# Designing a minibinder for a Chloroflexota oxidoreductase

A tyrosine on a loop marks one end of this binding site, with a strand edge and a patch of nonpolar side chains making up much of the rest. The target is an oxidoreductase from Chloroflexota, possibly a single domain of it, and the binder has 78 residues. All structures and binding outcomes here come from a computational model, not from measurement.

Target sequence: MTYKSILVSQHGGPEVMQIIEKELRPPAAKEARIKVLAASVSRPDVTVRRGEALYSNTPLRQKLPFTPGYAIIGEVVAVGQEVKGAEVGDRVGVLTVTGGYTRCCIGGATG

Starting binder: NPSTEKKLEADALLDPLLSDPEIIEDLLTSLFRAIGYDVKVRVKDRDKDGKYIDVDIEDKNGKRIRLKINKNGMFKFQ

Predicted structure:
């Protein structure tokens, strides 16, 4: 099974965003899988897509390729065995930094 | 797939995000607007243990909710 994500493989305007298919996988023991219900577009997303530094006082740049999206609203659809504080069915927000332009988001959920 | 998925690059950017209240406020304002809510967002002081960031959300009618963002950038809706 797959889900759709947006991939950026080169810097530029909105035209550089490509729809790709990713394999759906179970979450690892400390991960939660989240069905993305909404993702926002904000100034940091545009800045990173254009290849500009997000933080002017640091050399950190978003490496290519990447999936854009700094924040999402979603629903928890699976949790690993060691996840605490999140349950299937929870409505959550996540500051993902990248990876929000996707139908499915998997990431660390412990802590 | 094991627990070694490719999330290291996102983690490297998360700490600067969580350290800057203005960025958090802008992102959350944009996020709520994307689902139809025009809100004001204010980051409050972190808790004493540093485990959570407290955020107040106020809609145009003055209704307020509080969110706690954990170290993974996640928060639940109450």
């Amino acid at each position: 099974m797959t889900y759709k994500s947006i991939l950026v493989s080169q810097h530029g305007g909105p035209e550089v965003m490509q729809i790709i298919e990713k394999e759906l996988r179970p979450p690892a023991a400390k991960e939660a899988r989240i069905k993305v219900l909404a993702a926002s577009v904000s100034r940091p997303d545009v800045t990173v897509r254009r290849g500009e530094a997000l933080y002017s006082n640091t050399p950190l740049r978003q490496k290519l390729p990447f999936t854009p999206g700094y924040a999402i609203i979603g629903e928890v659809v699976a949790v690993g065995q060691e996840v605490k504080g999140a349950e299937v069915g929870d409505r959550v927000g996540v500051l993902t930094v990248t990876g929000g332009y996707t139908r499915c988001c998997i990431g660390g959920a412990t802590g | 797939n094991p627990s070694t998925e490719k999330k290291l690059e996102a983690d490297a950017l998360l700490d600067p995000l969580l350290s800057d209240p203005e960025i958090i406020e802008d992102l959350l304002t944009s996020l709520f607007r994307a689902i139809g809510y025009d809100v004001k967002v204010r980051v409050k002081d972190r808790d004493k243990d540093g485990k959570y960031i407290d955020v107040d959300i106020e809609d145009k009618n003055g209704k307020r909710i509080r969110l706690k963002i954990n170290k993974n950038g996640m928060f639940k809706f109450q």

The binder's first helix begins against target Tyr55, Leu60, Leu95 and Val97, and its second reaches target Tyr70 and Ile73. Its fourth strand pairs with the target backbone at Arg91, Gly93 and Leu95. Each step alters the best design so far and is compared with it. Residues belong to the binder unless labelled as the target's.

## Step 1: Leu13→His and Phe77→Leu

Leu13, in the first helix, rests on target Leu60 and Val97 and makes a backbone hydrogen bond to target Tyr55. Phe77, on the fourth strand, contacts target Ile73, Arg91 and Val92. Predicted binding is unchanged, and neither change is kept. His13 finds no steady partner, while Leu77 retains the phenylalanine's contacts, suggesting that a smaller nonpolar group can serve there.

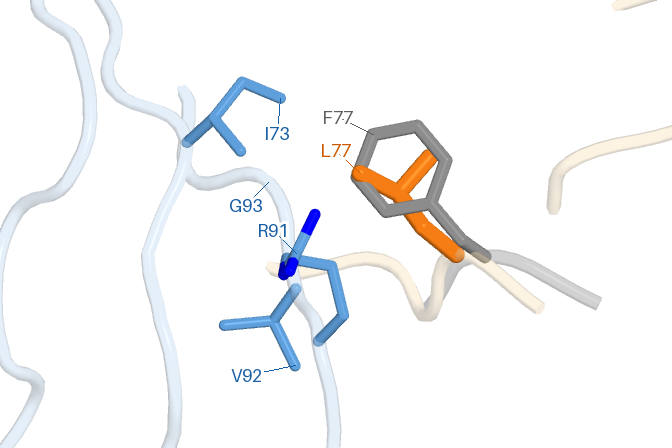
Phe77→Leu beside target Ile73, Arg91, Val92 and Gly93, with the old side chain gray, the new one orange and the target blue. The close-ups each come from a single predicted structure, whose polar contacts are dashed; the text counts only contacts that most of the models share.

## Step 2: Phe75→Ser and Phe77→Trp

Phe75 lies over target Gly93 and pairs with its backbone, while Phe77 sits against target Ile73, Arg91 and Val92. The variant is far less likely to bind, by the model, and is dropped. It has no reliable placement. Serine may leave a gap or tryptophan may crowd the strand, but their effects cannot be separated.

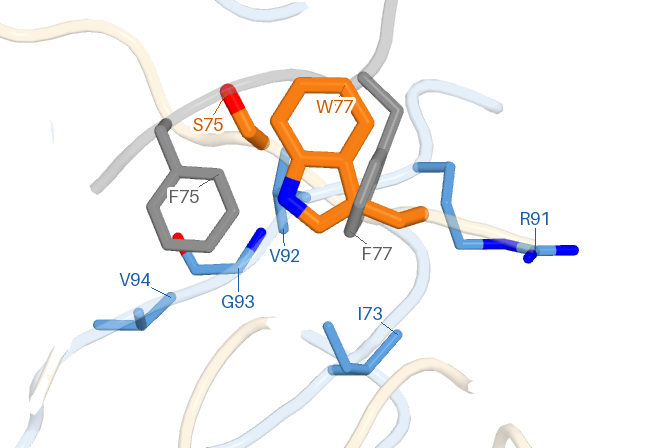
Phe75→Ser and Phe77→Trp laid onto the earlier pose, near target Ile73 and Arg91 to Val94.

## Step 3: Ser30→Thr

Ser30, in the second helix, grazes target Ser40, Val41 and Ser42. The change leaves predicted binding level, so serine stays. Threonine touches the same residues just as lightly, and its extra methyl group apparently adds little.

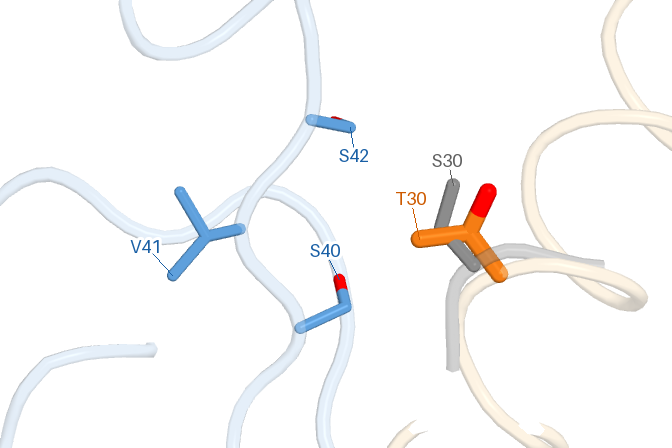
Ser30→Thr beside target Ser40, Val41 and Ser42.

## Step 4: Lys7→Glu and Pro16→Lys

In the first helix, Lys7 brushes target Glu31 and Gly108, and Pro16 leans on target Tyr55. Predicted binding holds steady, and the pair is set aside. Glu7 only skims target Arg61 and Lys63. Lys16 reaches target Leu60 as well as Tyr55, a gain perhaps offset by Leu13 losing its backbone hydrogen bond.

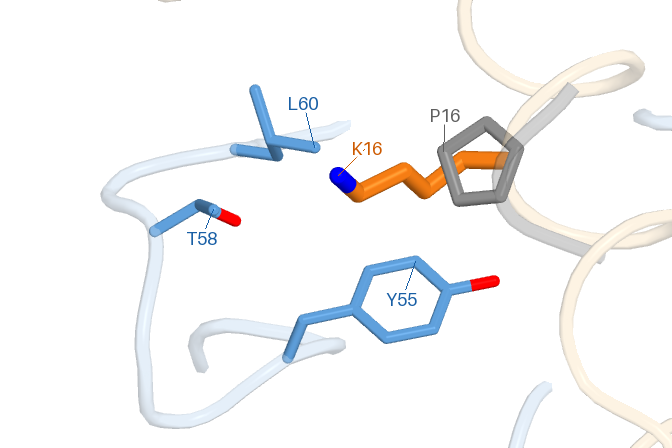
Pro16→Lys with target Tyr55, Thr58 and Leu60.

## Step 5: Leu31→Tyr and Lys71→Phe

Leu31, in the second helix, nestles among target Ser40, Ala71, Ile72 and Ile73. Lys71, in a loop, hardly meets target Thr110. Predicted binding is reduced, and both changes are discarded. The model cannot place this binder confidently. A bulky, hydroxyl-bearing ring may fit the leucine's niche poorly, though Phe71 could also contribute.

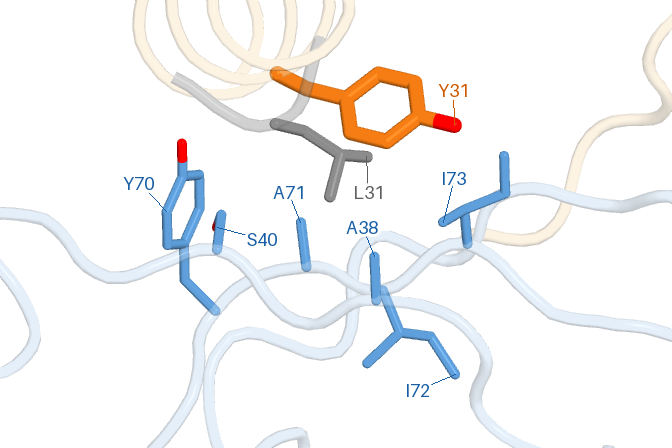
Leu31→Tyr among target Ala38, Ser40 and Tyr70 to Ile73.

## Step 6: Pro16→Lys and Leu17→Gln

These first-helix neighbors touch target Tyr55 and Leu95, respectively. The variant is about as likely to bind, by the model, and is not adopted. Lys16 stays on target Tyr55, while Gln17 trades nonpolar packing for a hydrogen bond to the backbone of target Thr96. Glu5 and Glu9 gain salt bridges to target Lys63, so gains and losses may cancel.

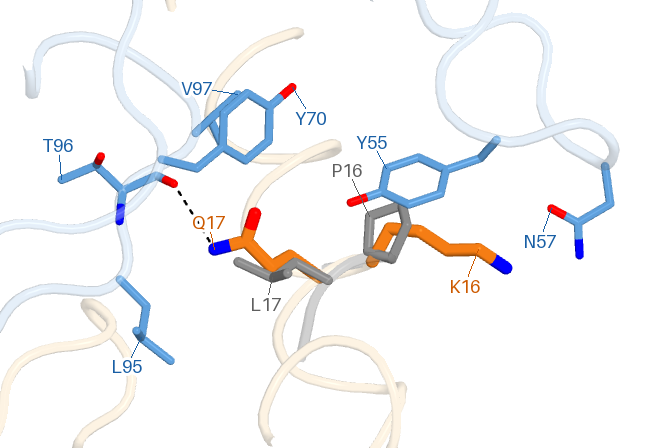
Pro16→Lys and Leu17→Gln near target Tyr55, Asn57, Tyr70, Leu95, Thr96 and Val97.

## Step 7: Asp11→Arg and Asn70→Asp

Neither Asp11, in the first helix, nor Asn70, on the third strand, has a steady target contact. Predicted binding is greatly improved, and this becomes the best design so far. Arg11 still has no partner, and Asp70 merely grazes target Thr110, so direct contacts do not explain the gain. Elsewhere, Leu17 picks up target Pro44 and Tyr70, and Leu18 also reaches that tyrosine, hinting at an indirect effect on how the helix sits.

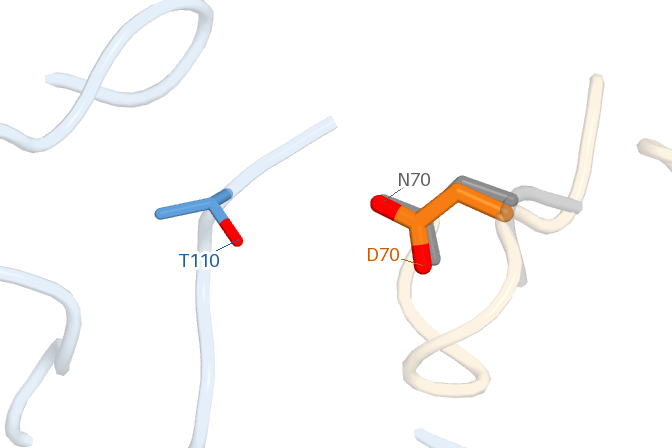
Asn70→Asp beside target Thr110.

## Step 8: Leu13→His

In the updated design, Leu13 has no steady hold on the target. With histidine there, predicted binding is sharply reduced, and leucine stays. His13 makes no steady contact either, but the binder shifts, and Leu17 and Leu18 lose target Pro44 and Tyr70, respectively. Histidine was tolerated alongside Leu77 in step 1, so its cost seems to depend on the surrounding design.

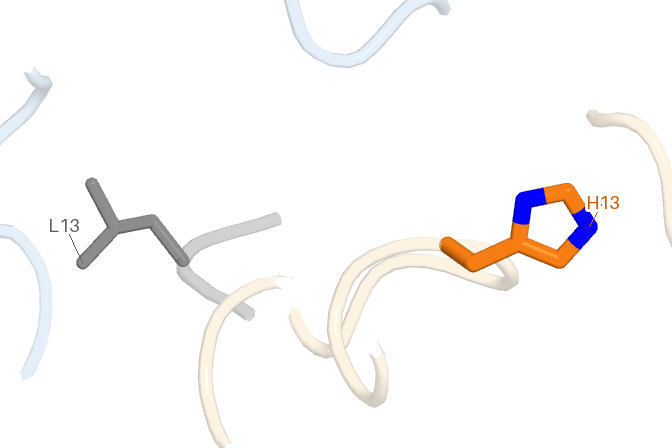
Leu13→His with the old binder laid onto the new pose and no target residue close enough to draw.

## Step 9: Leu31→Trp and Lys76→His

Leu31 now contacts target Ala38 to Ser40 and Ala71 to Ile73. Lys76, on the fourth strand, forms a salt bridge with target Asp90 and a hydrogen bond to the backbone of target Gly85. By the model, the variant is much less likely to bind, and it is abandoned. No dependable pose emerges. Tryptophan may overfill the niche, and the shorter, mostly neutral histidine is a poor salt-bridge partner; either could be responsible.

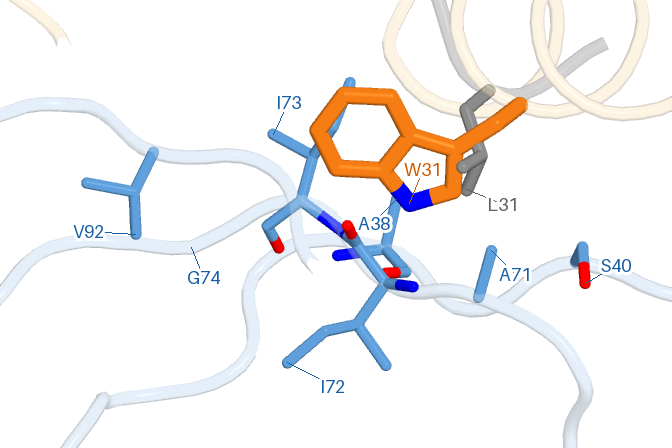
Leu31→Trp laid onto the earlier pose, among target Ala38, Ser40, Ala71 to Gly74 and Val92.

## Step 10: Pro16→Glu and Asp26→Glu

Pro16 and Asp26, one in each helix, have no steady target contacts at this point. Predicted binding is improved, and both changes carry forward. Glu16 lies against target Tyr55 and Leu60. Glu26 forms a salt bridge with target Arg43 and a hydrogen bond to its backbone, plausibly because it reaches one carbon farther than aspartate. Asp20 also gains a hydrogen bond to target Tyr55. The credit cannot be divided between the two changes.

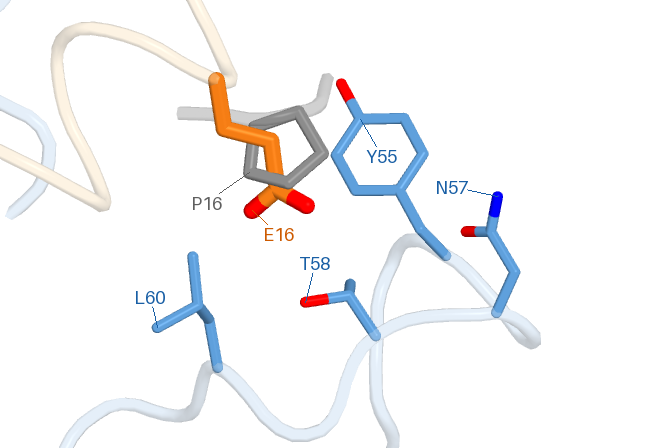
Pro16→Glu near target Tyr55, Asn57, Thr58 and Leu60.

## Step 11: Glu9→Gln and Ile23→Glu

Glu9, in the first helix, makes a salt bridge with target Lys63, and Ile23, in the second, touches target Pro44. Predicted binding is essentially unchanged, so neither is retained. Gln9 lets go of the lysine, while Glu23 keeps the proline contact. The salt bridge looks dispensable here, although new packing by Ile24 and Leu27 may compensate.

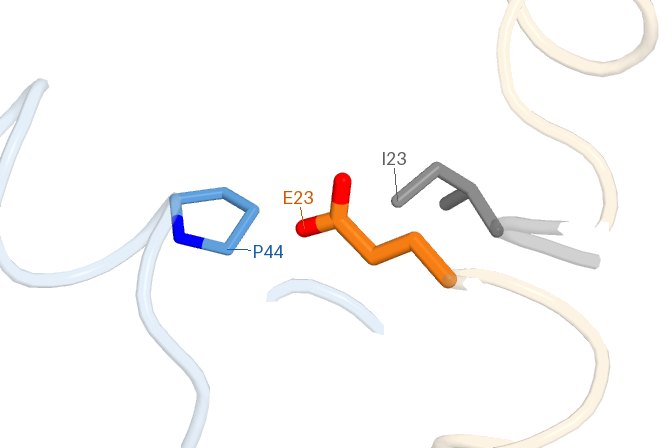
Ile23→Glu beside target Pro44, with the old binder laid onto the new pose.

## Step 12: Glu9→Asp and Met74→Gln

Glu9 pairs with target Lys63, while Met74, on the fourth strand, covers target Val92 and Val94. The model makes this variant far less likely to bind, and it is dropped. Asp9 loses the lysine. Gln74 keeps target Val94 and hydrogen-bonds to the backbone of target Gly108, but leaves target Val92. Since step 11 tolerated losing the salt bridge, a polar amide on the valines is the likelier, though unproven, cause.

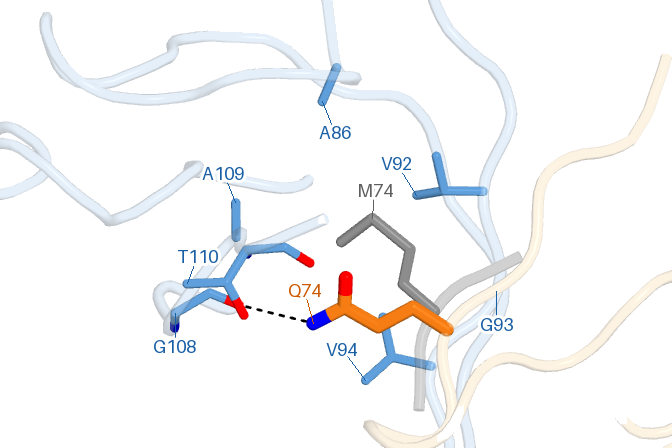
Met74→Gln near target Ala86, Val92 to Val94 and Gly108 to Thr110.

## Step 13: Glu9→Pro and Ile35→Lys

Glu9 again starts from its salt bridge to target Lys63, and Ile35, in the second helix, rests on target Ile73. Predicted binding is heavily reduced, and the pair is rejected. Pro9 has no steady contact and may distort its helix. Lys35 touches target Ala38 and Ile73, but brings a charge to a nonpolar surface, which could add to the cost.

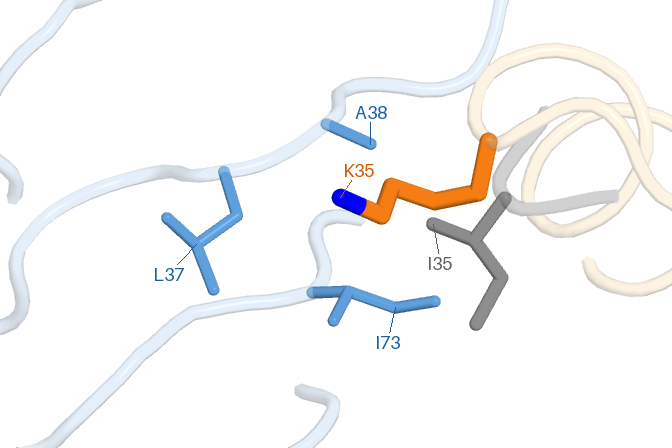
Ile35→Lys beside target Leu37, Ala38 and Ile73.

## Step 14: Asp20→His

Asp20, in the loop between the helices, touches and hydrogen-bonds to target Tyr55. The variant is more likely to bind, by the model, and becomes the best design so far. His20 keeps the packing without the hydrogen bond, so a ring may suit the tyrosine better than a carboxylate does. New contacts from Leu17 to target Val97 and from Leu27 to target Pro44 may also help.

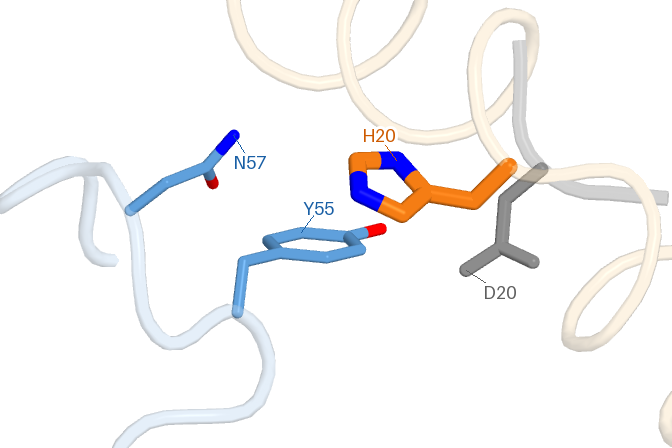
Asp20→His with target Tyr55 and Asn57.

## Step 15: Glu9→Pro

Glu9 still holds target Lys63 through packing and a salt bridge. Proline alone reduces predicted binding, so glutamate remains. Pro9 has no steady partner, but neither did the tolerated Gln9. That points toward the backbone, where proline cannot donate the hydrogen bond a helix normally uses.

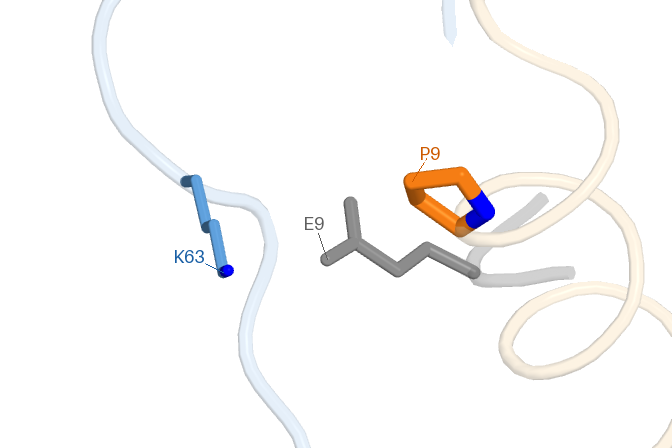
Glu9→Pro beside target Lys63.

## Step 16: His20→Val and Gly73→Val

His20 lies against target Tyr55, and Gly73, on the fourth strand, pairs with the backbone of target Leu95. Predicted binding is greatly reduced, and neither change is kept. Val20 loses the tyrosine. Val73 preserves the pairing and adds packing on target Leu95, but the binder shifts, and Glu9 and Leu13 lose contacts. Both the missing ring and the added bulk are plausible causes.

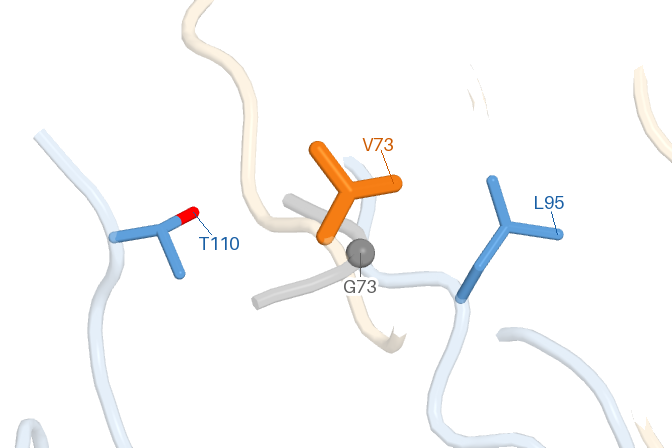
Gly73→Val near target Leu95 and Thr110.

## What the predictions favor

The best design overall comes from step 14 and carries Asp11→Arg, Pro16→Glu, Asp20→His, Asp26→Glu and Asn70→Asp. Its predicted binding is greatly improved over the start, and its modelled interface is confident.

Final binder: NPSTEKKLEARALLDELLSHPEIIEELLTSLFRAIGYDVKVRVKDRDKDGKYIDVDIEDKNGKRIRLKIDKNGMFKFQ

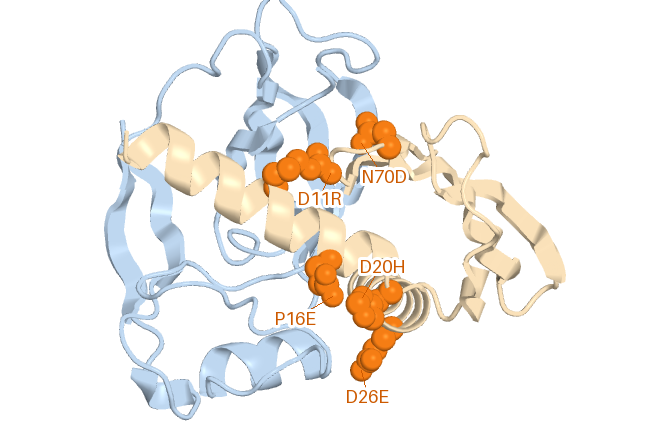
The final complex, with the target pale blue, the binder pale orange and side chains that differ from the start as orange spheres.

The predictions favor a paired strand beside nonpolar packing. Gly73, Phe75 and Phe77 pair with target Leu95, Gly93 and Arg91, while Met74 covers the target valines and Lys76 meets target Asp90. Medium-sized nonpolar residues suit the helices: Leu31 and Ile35 at target Ile73, and Leu13 and Leu17 near target Val97.

Around that core, the model prefers histidine at 20 against target Tyr55 and, as a pair, glutamates at 16 and 26, the latter reaching target Arg43. Arg11 and Asp70 are worth keeping together despite their unexplained benefit.

Avoid proline at 9 and, in this design, histidine at 13. Large rings at 31, polar residues at 35, 74 or 75, histidine at 76, tryptophan at 77 and valine at 20 or 73 also look unfavorable, though each was tried only alongside another change.